Q: What surface does this nanobody cover on its target, a bacterial DUF5615 domain-containing protein?

Target: MTIRLYLDEDVRPLLATVLRSRGYDVLTAAEAGRTGEPDLNQLEYAASEGRAFVTHNIRDFQRLAKEYGQQGLRHGGIVFAPQMPFKDLLRLTLRMLSQVGEEAFQDRVEWLTRFHG

Starting nanobody: QVQLVESGGGLVQAGGSLRLSCAASGSVSSDDEMGWYRQAPGKQRELVATIVDDDYTVYADSVKGRFTISRDNAKNTVYLQMNSLKPEDTAVYYCRHYSNYRGRVGDYWGQGTQVTVSS

In silico complex, binder last:
Amino acid sequence: MTIRLYLDEDVRPLLATVLRSRGYDVLTAAEAGRTGEPDLNQLEYAASEGRAFVTHNIRDFQRLAKEYGQQGLRHGGIVFAPQMPFKDLLRLTLRMLSQVGEEAFQDRVEWLTRFHG
Amino acid sequence: QVQLVESGGGLVQAGGSLRLSCAASGSVSSDDEMGWYRQAPGKQRELVATIVDDDYTVYADSVKGRFTISRDNAKNTVYLQMNSLKPEDTAVYYCRHYSNYRGRVGDYWGQGTQVTVSS
Repeated sequence: MTIRLYLDEDVRPLLATVLRSRGYDVLTAAEAGRTGEPDLNQLEYAASEGRAFVTHNIRDFQRLAKEYGQQGLRHGGIVFAPQMPFKDLLRLTLRMLSQVGEEAFQDRVEWLTRFHG
Repeated sequence: QVQLVESGGGLVQAGGSLRLSCAASGSVSSDDEMGWYRQAPGKQRELVATIVDDDYTVYADSVKGRFTISRDNAKNTVYLQMNSLKPEDTAVYYCRHYSNYRGRVGDYWGQGTQVTVSS
């Protein structure tokens, strides 16, 4: 099964548009009606849907991911994307989606840059 | 605040051409996204073409090779050259400007311009 994504509100919506045109299952916080909700709520929602959570907000979600692991809570994966040009964001996300399946990505916390070249 | 003023829509015969313009005013950045979406009656709004980060373009598959997006940063204006128009290109075309300036997301849409392609 291919990783299904949930994009934080700080991730450019064009990423979802392009990934869907390639056949990937991607949902944004705005599309889920969750813009402005607390960070913990965003992670909880992504986890409840079995979606990997993609965010540029590394520090806040790095802390939440540690808390999640300490409490034994499960999630669909968390992807930290540094700010980068859109072409790099898209290319690295496509590489990740091609290299790792949904089951293997459960509970993983990854930097998007791990999939560079 | 960003304001978007669209122009260039109209009625054209199939095979014809139109050029859309969208001028942005207000606080704009070159590290933004500016482009075109369209909505036909009874359909969802869809991407047509956009320029992001001044150097990367995205086109819908249905318009590749027929439409060309370009941007004049000095005028904060984006253009959509539409060639070889087909009746299925009939829609309201919306200009969109998306930015994230110092964590402040701006997502602005124009009022739309009608493009009608007759067979």

A: It covers two helical stretches and an adjoining loop, where the target's nonpolar P13, L14, V18 and F86 lie alongside positively charged R12 and K87. Every structure here is a computational estimate, as is every gain, loss or neutral effect. Numbering runs sequentially along each chain, not by an antibody scheme.

Q: The first round is E33D/D53F/Y98G. Binder E33 and D53 form salt bridges with target R12, and Y98 rests against R12 and P13. Does the variant show enhanced affinity?

A: No, predicted affinity is greatly diminished, and no reliable pose emerges. Disturbing three partners of R12 at once may be the cause.

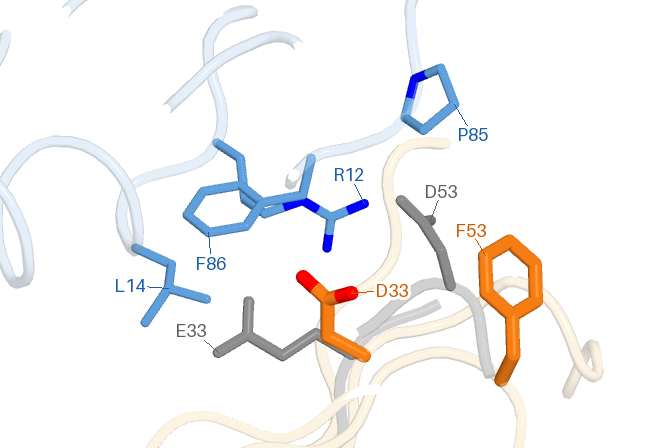
D53F and E33D are laid onto the earlier pose near target R12, L14 and F86, with old side chains gray, new ones orange and target residues blue. The close-ups each come from a single predicted structure, whose polar contacts are dashed; some don't hold up in repeat predictions, and the text doesn't count them.

Q: Is Y98F alone, removing that ring's hydroxyl, worth pursuing?

A: Not for binding, which is predicted to be about unchanged. The ring lies along target D10 through P13, while binder E33 loses its salt bridge. The hydroxyl seems dispensable here.

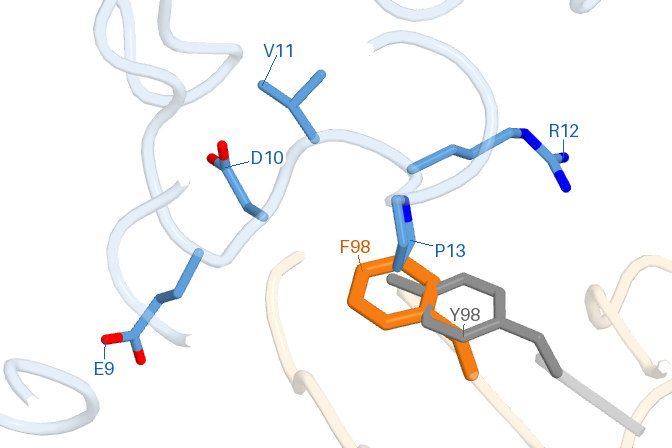
Y98F is shown beside target E9 through P13.

Q: In CDR2, binder V52 touches target R12, L14 and F86. What does V52P do to affinity?

A: It raises predicted affinity and enters the working design. Proline keeps L14 and F86, and its backbone hydrogen-bonds to R12. Its compact ring may steady the loop.

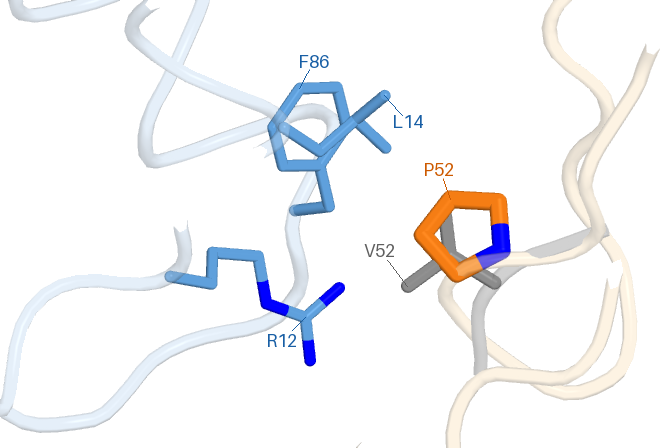
V52P is shown with target R12, L14 and F86.

Q: Binder V58 only grazes target L14, V18 and F86. Does V58Y enhance affinity over the working design?

A: No, modelled affinity is diminished. Tyrosine reaches target L14, T17 and V18, but binder E33 loses its bridge to R12, which may outweigh the added packing.

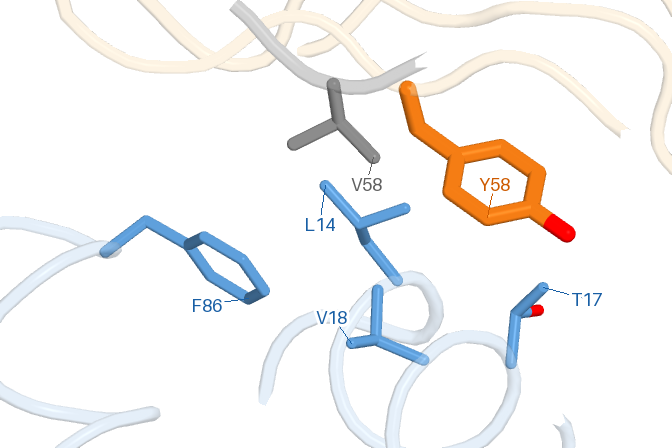
V58Y is shown with target L14, T17, V18 and F86.

Q: Is P52I worth pursuing, replacing the proline against target R12, L14 and F86?

A: No, it is predicted to bind far worse. Isoleucine touches the same residues, but the hydrogen bonds from binder 52 to R12 and from D53 to F86 disappear. A bulkier, branched side chain probably fits poorly.

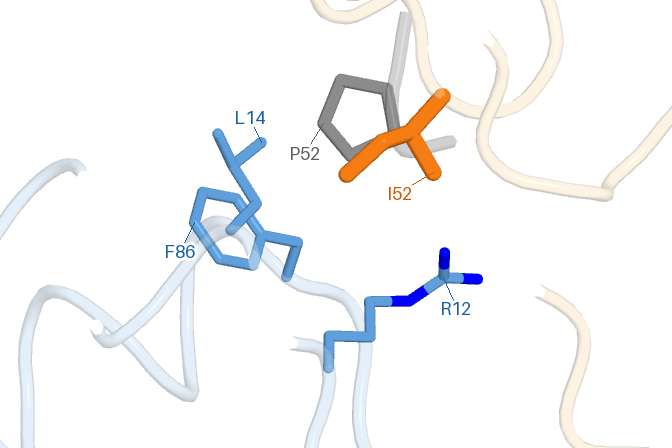
P52I is shown with target R12, L14 and F86.

Q: Binder D53 contacts target R12, P85 and F86, while Y98 covers R12 and P13. What does D53E/Y98N do?

A: It lowers computed affinity. The pose shifts, E53 keeps only the salt bridge, and N98 makes no lasting contact. Losing the ring may matter, but neither substitution is isolated.

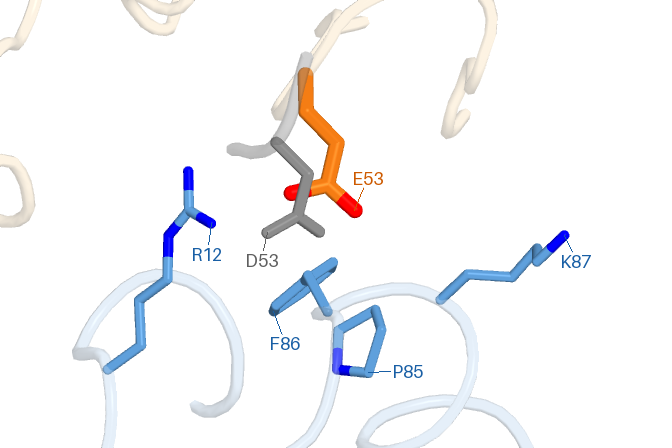
D53E is shown with target R12, P85, F86 and K87.

Q: In CDR1, binder E33 pairs with target R12. Does E33F enhance affinity?

A: No, predicted affinity is sharply diminished, with no dependable pose. A large, uncharged ring apparently cannot replace the carboxylate.

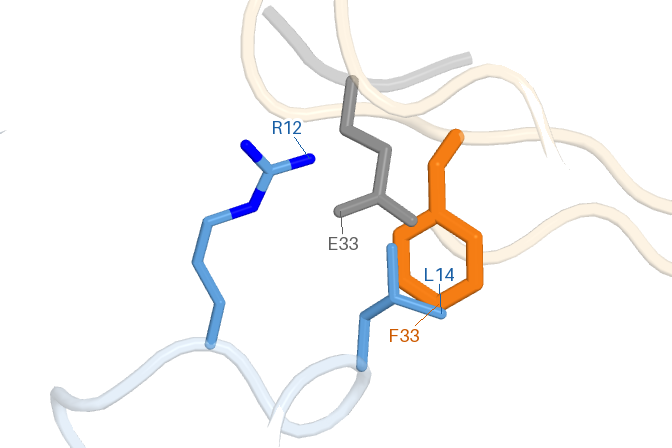
E33F is shown with target R12 and L14.

Q: In CDR3, binder R96 brushes target P13, Y98 covers R12 and P13, and N100 hydrogen-bonds to D10's backbone. Is R96K/Y98R/N100S worth pursuing?

A: No, it is expected to bind worse. Of these contacts, only position 98's with P13 survives. Arginine may also be a poor neighbor for target R12.

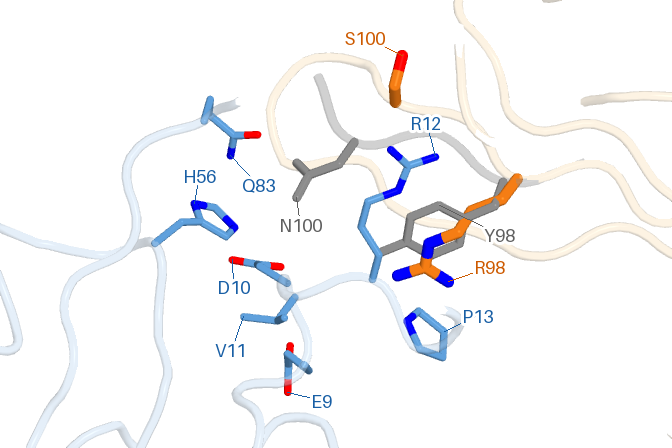
Y98R and N100S are shown with target E9 through P13, H56 and Q83.

Q: Binder Y56 lies against target F86 and K87, V58 skims the nonpolar patch, and Y98 covers R12 and P13. What does Y56R/V58M/Y98F do?

A: It lowers predicted affinity greatly and leaves the pose uncertain. Y98F alone is neutral, so suspicion falls on the others, perhaps on the positive charge near target K87.

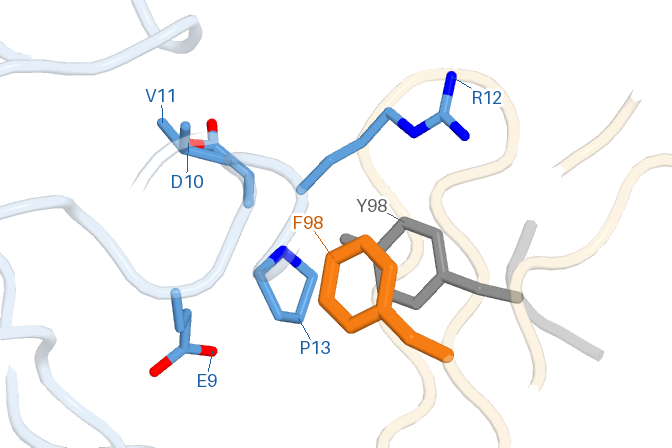
Y98F is shown with target E9 through P13.

Q: Binder V105 hardly reaches target E9 and D10. Does V105L enhance affinity?

A: No, computed affinity is comparable, so valine stays. Leucine meets both residues, but nonpolar contact with acidic groups probably offers little.

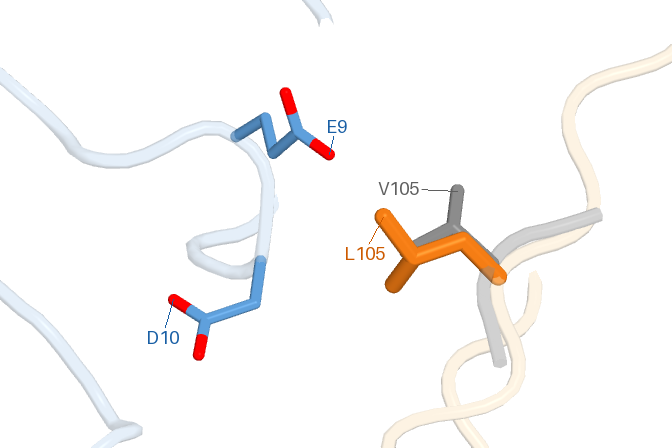
V105L is shown with target E9 and D10.

Q: Is D53E/V105I worth pursuing? Binder D53 contacts target R12, P85 and F86, and V105 sits at that acidic edge.

A: Yes, it is predicted to bind better, and both substitutions carry forward. E53 keeps those contacts and adds a hydrogen bond to target K87's backbone, while I105 remains marginal. Glutamate's reach plausibly helps with binder Y98 present, though the pair shares the credit.

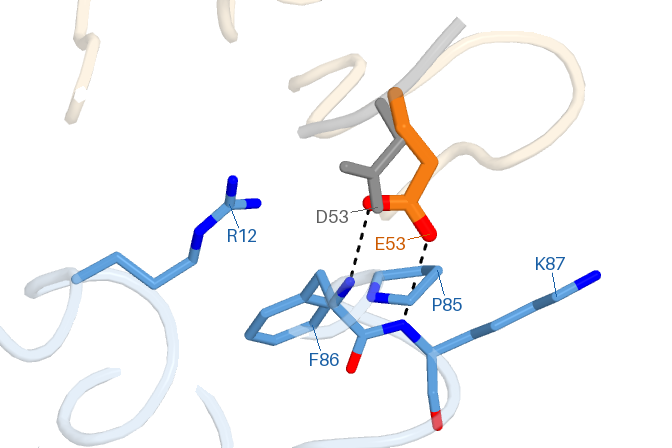
D53E is shown beside target R12, P85, F86 and K87.

Q: Binder E53 now spans target R12 and P85 through K87. Y56 touches F86 and K87, and Y98 touches R12 and P13. What does E53D/Y56F/Y98F do?

A: It lowers modelled affinity. Both rings keep their partners, but aspartate loses the bond to K87's backbone. The shorter acid or the missing hydroxyls could be responsible.

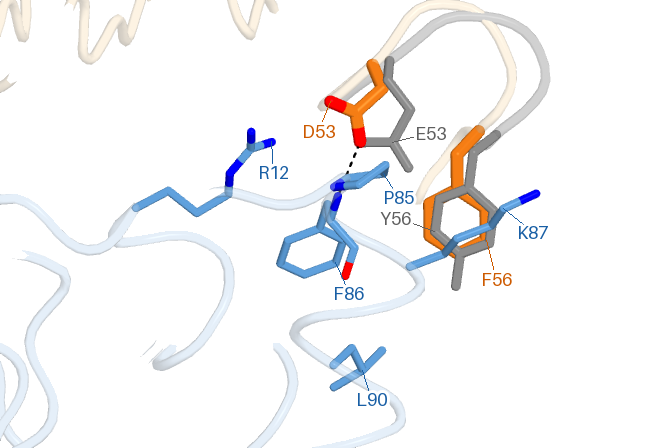
E53D and Y56F are shown with target R12, P85, F86, K87 and L90.

Q: Binder D31 has no stable contact, P52 meets target R12, L14 and F86, and V58 grazes the nonpolar patch. Does D31N/P52A/V58Y enhance affinity?

A: Yes, predicted affinity is enhanced, and this becomes the working design. N31 stays unengaged, A52 touches only F86, and Y58 stretches along target L14, T17, V18 and S21. Binder E33 trades its salt bridge for a hydrogen bond to L14's backbone. Since V58Y alone loses ground, its companions seem to matter, perhaps because alanine lets the binder settle differently.

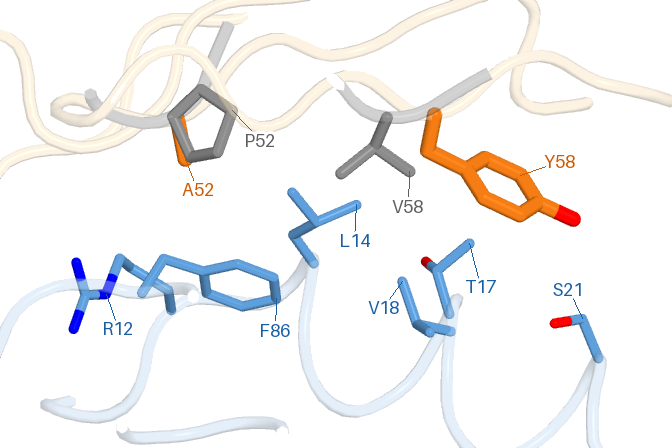
V58Y and P52A are shown with target R12, L14, T17, V18, S21 and F86.

Q: With binder A52 on target F86, Y58 along that helix and I105 now against D10, is A52L/Y58F/I105Y worth pursuing?

A: No, it is expected to bind far worse. L52 adds target R12 and L14, but F58 keeps only V18 and Y105 just brushes E9. Bulk at 52 may push the other contacts out of place.

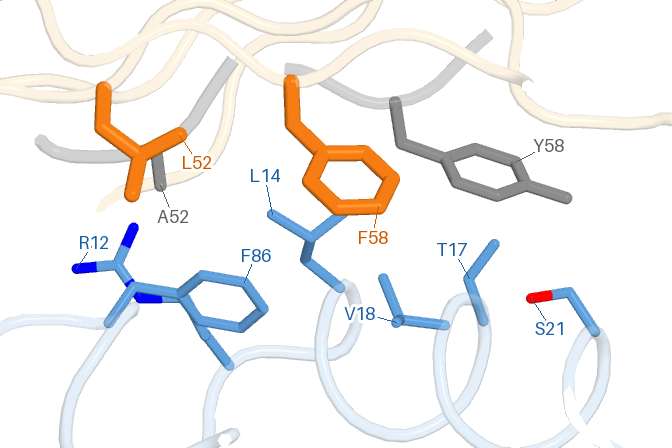
Y58F and A52L are shown with target R12, L14, T17, V18, S21 and F86.

Q: Binder D54 now nestles against target P85, F86 and K87, hydrogen-bonding to the backbone of the latter two. What does D54E do?

A: It lowers predicted affinity steeply. Glutamate has the same charge but holds no steady contact. Aspartate's length probably suits the exposed backbone amides at the start of this helix.

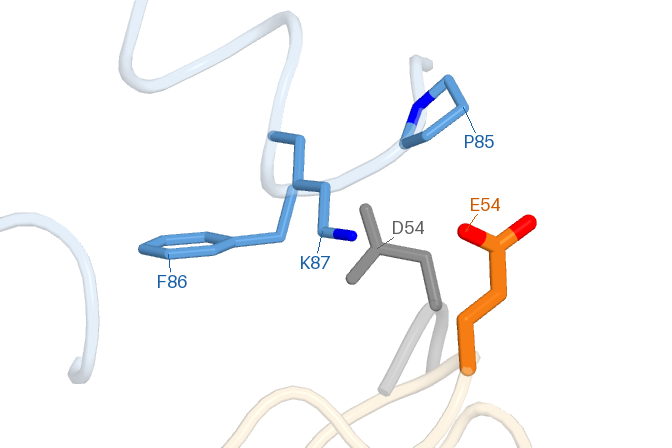
D54E is shown with target P85, F86 and K87.

Q: Binder Y56 touches target V18, F86, K87 and L90, and R96 touches P13. Does Y56F/R96N enhance affinity?

A: No, computed affinity is much diminished. F56 keeps its partners and adds L14, but binder N96 and E33 both lose P13. Weaker support there may explain it, though the missing hydroxyl cannot be excluded.

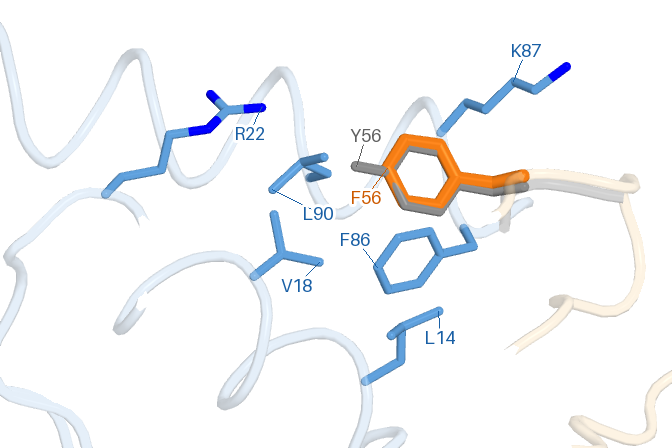
Y56F is shown with target L14, V18, R22, F86, K87 and L90.

Q: Binder A52 touches target F86, and E53 links R12 to F86's backbone. Is A52V/E53D worth pursuing?

A: No, it is predicted to bind far worse. D53 keeps both links and V52 adds R12, but binder D54 loses its P85 contact and its hydrogen bond to F86. The pair may displace this neighbor.

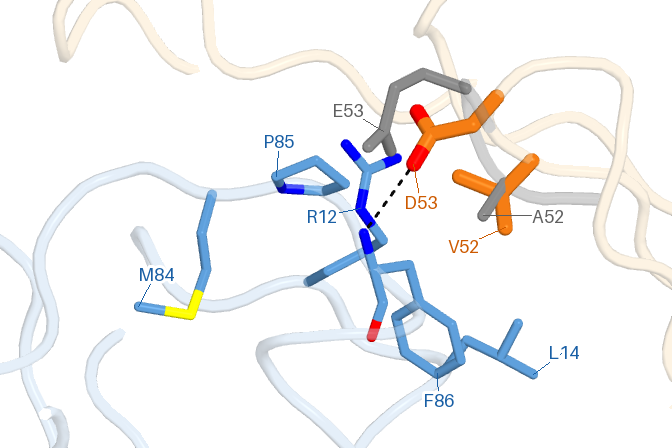
E53D and A52V are shown with target R12, L14, M84, P85 and F86.

Q: Which design comes out best overall?

A: The one carrying D31N/V52A/D53E/V58Y/V105I relative to the start. It is predicted to bind far better, with a confidently modelled interface.

Final nanobody: QVQLVESGGGLVQAGGSLRLSCAASGSVSSNDEMGWYRQAPGKQRELVATIAEDDYTYYADSVKGRFTISRDNAKNTVYLQMNSLKPEDTAVYYCRHYSNYRGRIGDYWGQGTQVTVSS

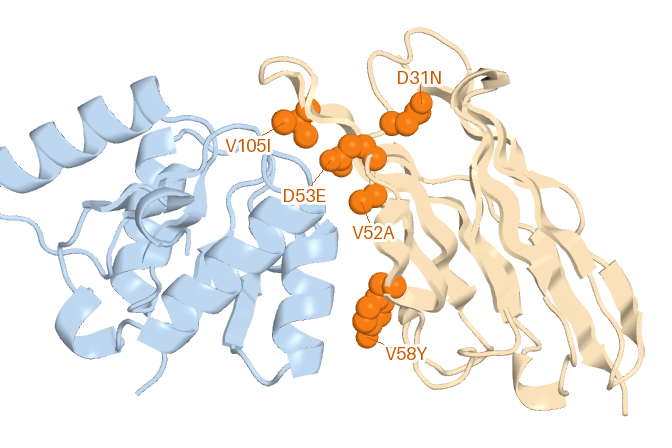
The final complex shows the target in pale blue and the binder in pale orange, with side chains that differ from the start as orange spheres.

Q: What does this target want from a binder?

A: The predictions favor acids of particular lengths: binder E33 by target P13 and L14, E53 bridging to R12, and D54 against the backbone of F86 and K87. They favor aromatic rings at binder 56 on the nonpolar patch and at 98 over R12 and P13, with R96 and N100 retained nearby. Position 52 does best compact, as proline or alanine, and tyrosine at 58 is favored only alongside A52 and N31.

They disfavor bulk at 52, phenylalanine at 33, a longer acid at 54 and combinations that remove the ring at 98. Extra contacts offer little predicted benefit when established hydrogen bonds are lost with them.